The target is a dipeptide epimerase from Pseudomonadota: MQPLMRMRDETWPVSISAQVDIETWELESPFIIARGRQDDIVLTLVTLQSEGITGRGESCPVLHYGETPESVCKQIRAALLLLEQGMHWADLHDEMPAGAARNAVDCAVWDLVAKTSGKRVYEILGLQAPKTVETVYTLSVDTPENMAAAARNAGQYSKLKLKLGGGAIDCDRVRAIREAVPEKTLIADVNEYWTRGMLAEFLPVMAEVGLNMLEQPLKAGDDSDMDGIDRLVPVGADESCHVTGDLLKIRDYYDVVNIKLDKTGGLTEALRLKSKAEEFGLQTMTGCMLGTSLAMAPAHLIAQNCAYVDIDAPLLIGKDRPGGLHYNGGQVSASSPELWG

The starting design is a 94-residue minibinder: SEERRRRVAFLKRKLATLKAVFEKIEEEFDESMEEFKELKREGRATDGDFDELRVIFRIYFRLLGFIHEMEREIKREEEKLEEEEEEEEEEEER

The site centres on a helical stretch of the target, where nonpolar A78, L81 and L82 lie between K74 and Q75 at one end and Q85 at the other. It continues through M87, E95, M96 and P97, and takes in loops around H64 and K219. The binder meets it with two helices: positions 26 to 40 lie in the first, and 50 to 83 in the second. Every structure and outcome here is a computational prediction, with no laboratory measurement behind it. Each candidate is made from the best design so far, called the parent.

## Candidate 1

E26H/F36Y/K37Q/F61K alters both helices. E26 forms a salt bridge with target K74, F36 rests on target Q85, K37 grazes the site, and F61 nestles among target Q75, A78, E95, M96 and P97.

The variant is predicted to lose much of its affinity and is dropped. It cannot be placed reliably on the target, so its contacts are unknown. Burying lysine's charge at 61 is a plausible cause, though no change is isolated.

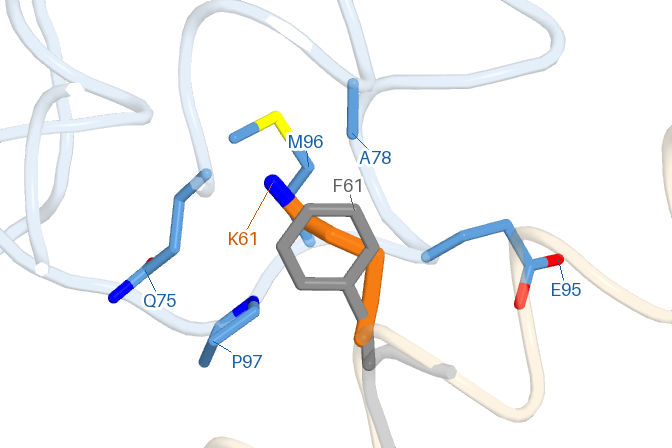
F61K overlaid on the parent's pose, with the old side chain gray, the new one orange, and target Q75, A78, E95, M96 and P97 blue. These views use one predicted model apiece and draw its polar contacts as dashes; the text follows the consensus of the predictions, so the two can differ.

## Candidate 2

F50V/R54N/F61Y shrinks F50, which touches target M87, replaces R54, which pairs with target D91, and adds a hydroxyl to F61.

In the model, this set hinders binding, so the parent stays. V50 hardly reaches target M87, and N54 leans on that methionine, giving up its salt bridge. Y61 keeps the ring's contacts and hydrogen-bonds to the target's Q75 backbone, which may not repay the losses nearby.

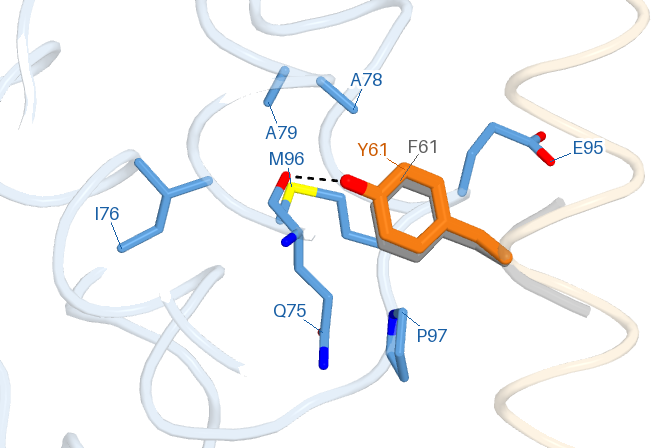
F61Y among target Q75, A78, E95, M96 and P97.

## Candidate 3

E26D/F61H/H68L/R76Y shortens the acid facing target K74 and makes the ring at 61 polar. H68 only brushes target Q75, and R76 has no lasting partner.

This set outperforms the parent in predicted binding and replaces it. D26 keeps the salt bridge, H61 packs only against target M96 and P97, and L68 skims target G66. Y76 lies against target K219, G221 and D222, hydrogen-bonding to D222. This new foothold is a likely, though unisolated, source of the gain.

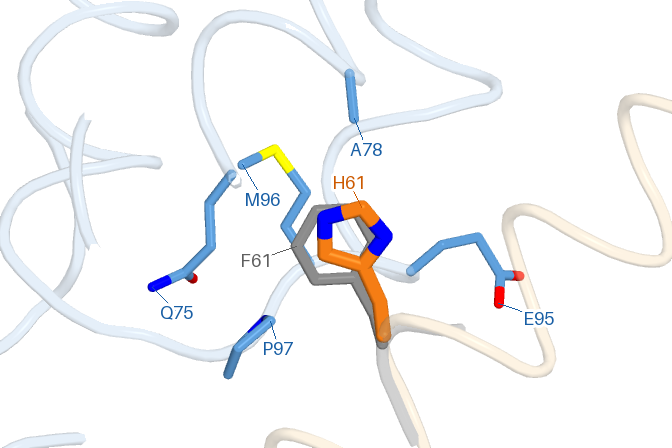
F61H beside target Q75, A78, E95, M96 and P97.

## Candidate 4

In M33G/L68K/K75N/Y76F, the old M33 rests on target L81, L68 is near target G66, K75 hydrogen-bonds to target H64, and Y76 holds the target's K219 loop.

With these changes in the binder, predicted affinity falls, and none is kept. K68 gains a salt bridge to target E67, but G33 and N75 nearly lose their partners, and F76 cannot hydrogen-bond to target D222. These losses probably outweigh the new pair, and glycine may also weaken the helix.

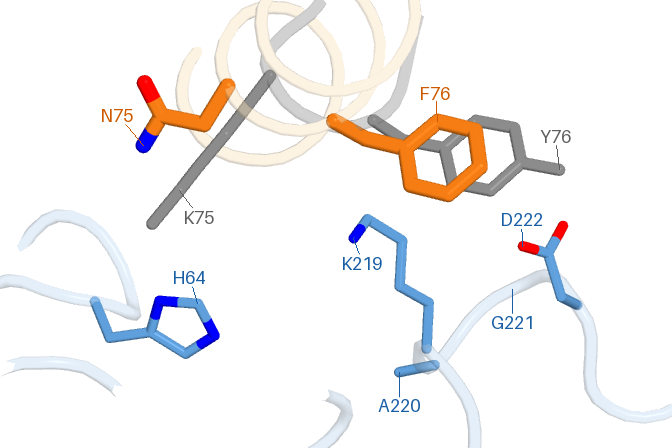
Y76F and K75N with target H64, K219, G221 and D222.

## Candidate 5

K37I puts a branched, nonpolar side chain where lysine lies against target L81.

The variant roughly ties with the parent on computed affinity and is set aside. I37 makes only glancing contact with that leucine, and binder K40 loses a hydrogen bond to target Q85. Hydrophobicity seems to add little without reach.

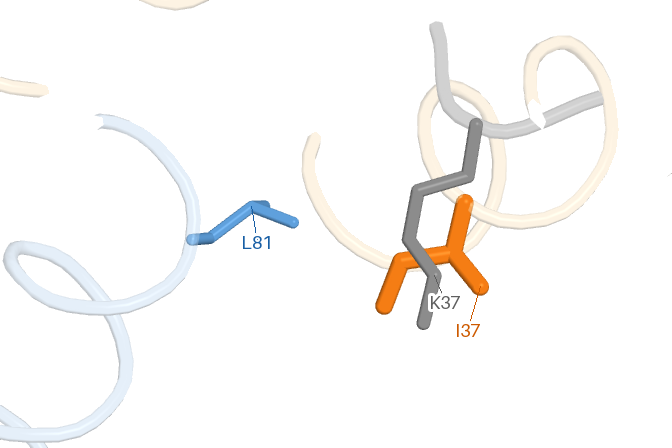
K37I next to target L81.

## Candidate 6

R62H replaces an arginine that forms a salt bridge with target E95.

The modelled association seems to hold, and the parent stays. H62 hydrogen-bonds to the same glutamate, which may be an adequate substitute. Links from binder K40 to target Q85 and from binder E83 to target K219 disappear at no evident net cost.

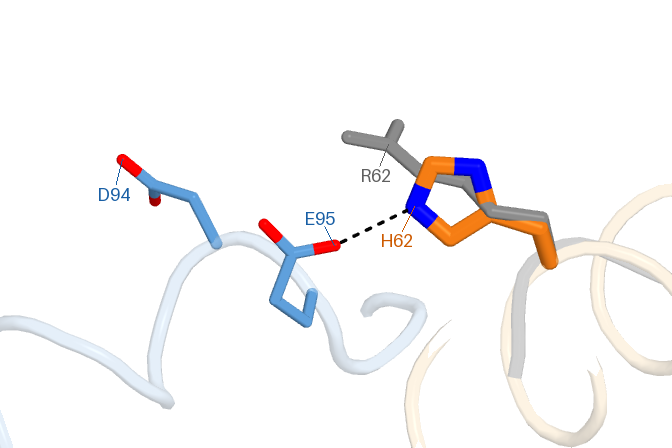
R62H near target D94 and E95.

## Candidate 7

H61F returns phenylalanine to a position where histidine touches target M96 and P97.

The variant is expected to gain affinity and becomes the parent. F61 again reaches target Q75, A78 and E95 as well, while binder L68 settles against target P97. The larger, nonpolar ring probably fills this hollow better, suggesting that candidate 3 advanced despite its histidine.

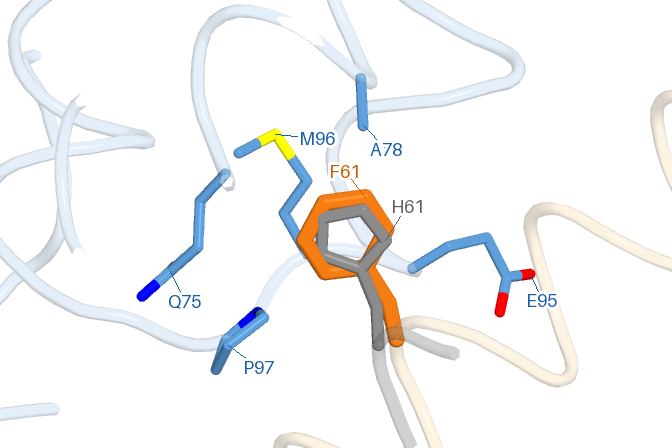
H61F among target Q75, A78, E95, M96 and P97.

## Candidate 8

K40P/F57I/R58K/F61H changes F61 together with K40, which grazes target Q85, and R58, which pairs with target E95. The old F57 spreads over target A79, L82, L92, E95 and M96.

These changes greatly hinder predicted binding and are discarded. The binder shifts position: I57 touches only target A78 and L82, K58 lacks the salt bridge, and H61 misses target E95 and P97. Thinner central packing could be responsible, as could proline straining the first helix.

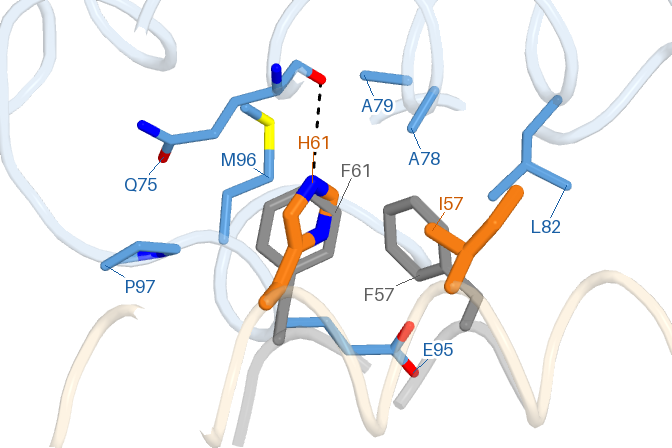
F61H and F57I with target Q75, A78, L82, E95, M96 and P97.

## Candidate 9

R54H replaces an arginine lying against target M87 and D91.

Its predicted binding about matches that of the parent, which stays. H54 retains only the methionine contact, so touching target D91 appears dispensable.

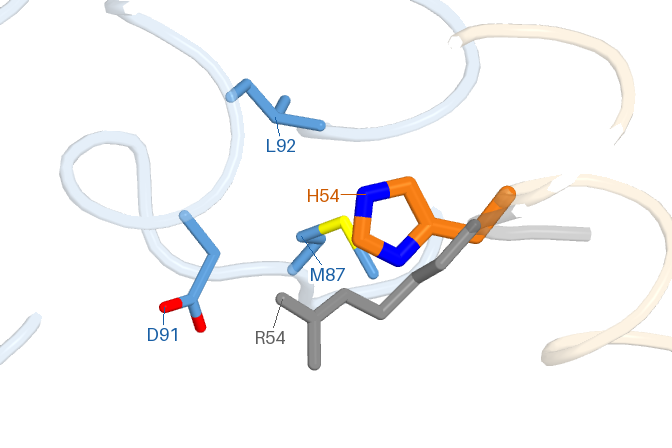
R54H beside target M87, D91 and L92.

## Candidate 10

K40R/F61M/R62N/K75E lengthens K40 near target Q85 and removes the F61 ring. It also replaces R62 and K75, the partners of target E95 and H64.

When these changes go in, computed affinity falls sharply, and the parent is retained. R40 hydrogen-bonds to target Q85, but M61 misses target A78, and N62 and E75 scarcely meet their partners. Looser packing and lost polar bonds may add up.

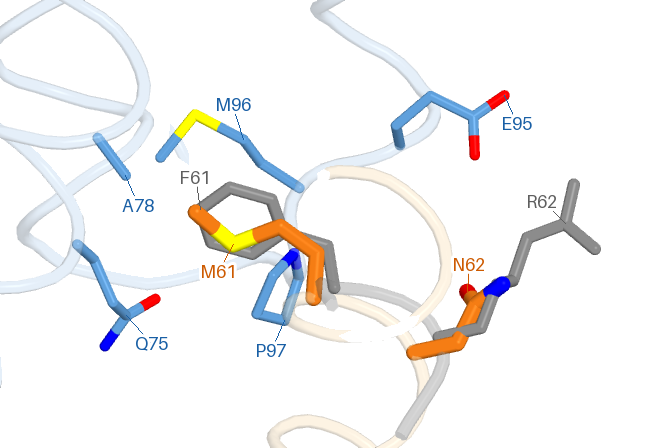
F61M and R62N with target Q75, A78, E95, M96 and P97.

## Candidate 11

F50K/R58H/R62Y/L64Y replaces both arginines paired with target E95, along with F50 on target M87 and L64 on target Q75.

The variant loses to the parent on predicted affinity and is dropped. K50 and Y64 hydrogen-bond to target Q85 and Q75, respectively, but H58 only grazes target E95 and Y62 has no stable contact. Weaker coverage of that glutamate may be the cost, even though binder R54 now pairs with it.

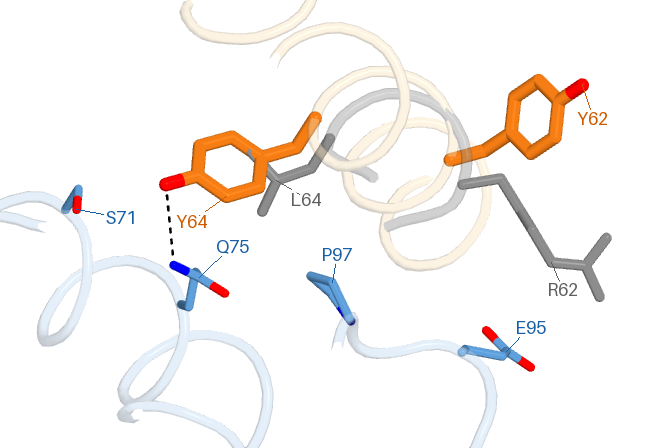
L64Y and R62Y near target S71, Q75, E95 and P97.

## Candidate 12

R54H/R58K/L64V runs along the second helix, where R54 touches target M87 and D91, R58 pairs with target E95, and L64 rests on target Q75.

The modelled association seems to improve, making this the parent. H54 fits against target L82, M87 and E95, hydrogen-bonding to the glutamate. K58 touches that glutamate without a salt bridge, and V64 keeps its partner. In the first helix, binder F29 and D30 gain contacts with target K74. Since R54H alone is neutral, the shorter side chains may act together to reseat the helices.

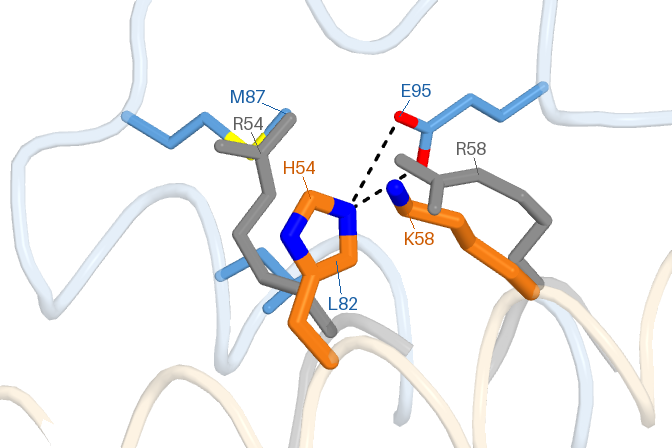
R54H and R58K with target L82, M87 and E95, the old binder overlaid on the new pose.

## Candidate 13

F57I removes a ring that now lies on target A78, L81 and L82.

The variant is predicted to keep about the same affinity and is not carried forward. I57 still covers target A78 and L82, so an aliphatic side chain seems sufficient here. That need not hold in candidate 8, whose parent seats this ring differently.

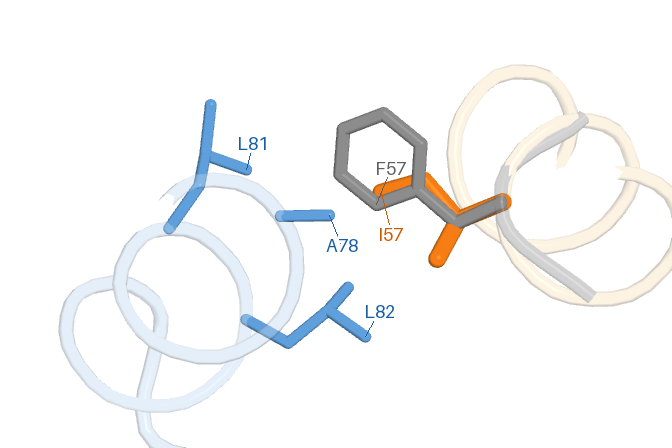
F57I against target A78, L81 and L82.

## Candidate 14

K37Q/Y60W/F61E/E79R puts an acid in place of F61. Of the other old residues, K37 brushes target L81, Y60 covers target K74 and Q75, and E79 pairs with target K219.

The set is computed to hinder binding, so the parent stands. Q37 and W60 pack against their predecessors' partners, and R79 pairs with target D222. E61 hydrogen-bonds to target Q75 but leaves target A78 and E95. A carboxylate probably sits poorly in a largely nonpolar hollow beside another acid, although the other changes may contribute.

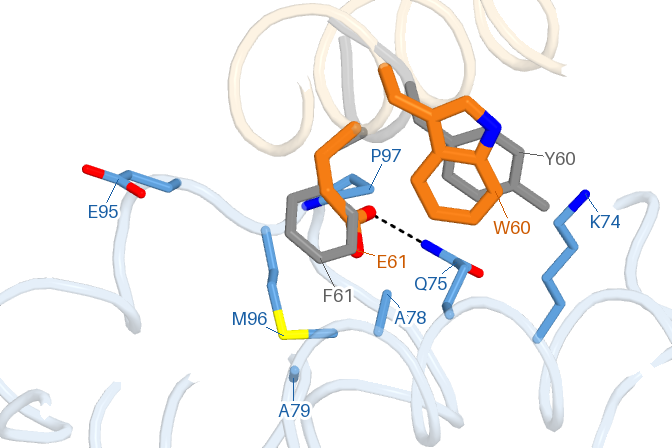
F61E and Y60W with target K74, Q75, A78, E95, M96 and P97.

## Candidate 15

F29T/K40H/Y60F/F61H alters the neighbouring rings at 60 and 61, both touching target Q75. It also replaces F29, on target K74 and A78, and K40, hydrogen-bonded to target Q85.

This set underperforms the parent in predicted binding and is dropped. H40 and F60 preserve their contacts, but T29 nearly loses touch and H61 gives up target A78 and E95. The result agrees with the earlier preference for phenylalanine at 61, and losing F29 may add to the cost.

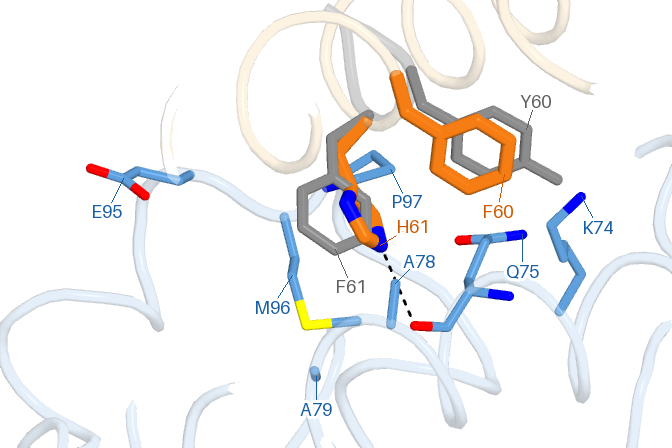
F61H and Y60F with target K74, Q75, A78, E95, M96 and P97.

## The resulting design

Candidate 12 is the best overall and is predicted to bind far better than the start. It carries E26D/R54H/R58K/L64V/H68L/R76Y.

Its sequence is: SEERRRRVAFLKRKLATLKAVFEKIDEEFDESMEEFKELKREGRATDGDFDELHVIFKIYFRLVGFILEMEREIKYEEEKLEEEEEEEEEEEER

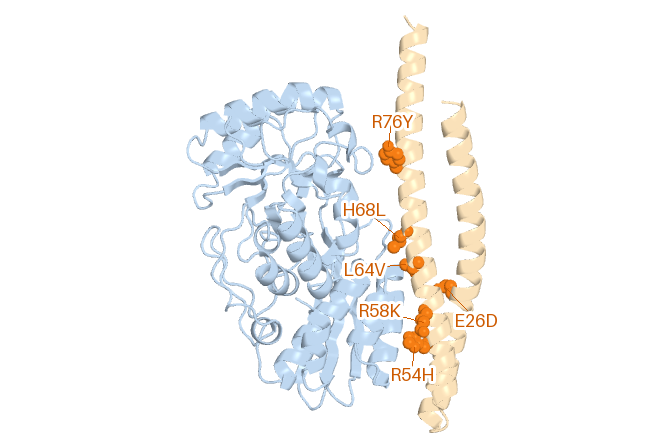
The final complex, with the target pale blue, the binder pale orange, and side chains that differ from the start as orange spheres.

The predictions favor a nonpolar centre, with binder F29, M33, F36, F50, L53 and F57 covering target A78, L81 and L82, and isoleucine tolerated at 57. The clearest preference is for phenylalanine at 61, against target A78, M96 and P97, although only histidine is compared with it in isolation.

Around that centre, they favor complementary polar groups: acids at 26 and 30 for target K74, lysine at 75 for target H64, and tyrosine at 76 for the target loop from K219 to D222. Histidine at 54 suits target E95 when accompanied by binder K58 and V64. These preferences rest on modelled contacts and grouped changes, so they are less certain.

The changes to avoid, also inferred from groups, are a charge at 61, glycine or proline in the contacting part of the first helix, and substitutions that strip partners from target E95 or H64.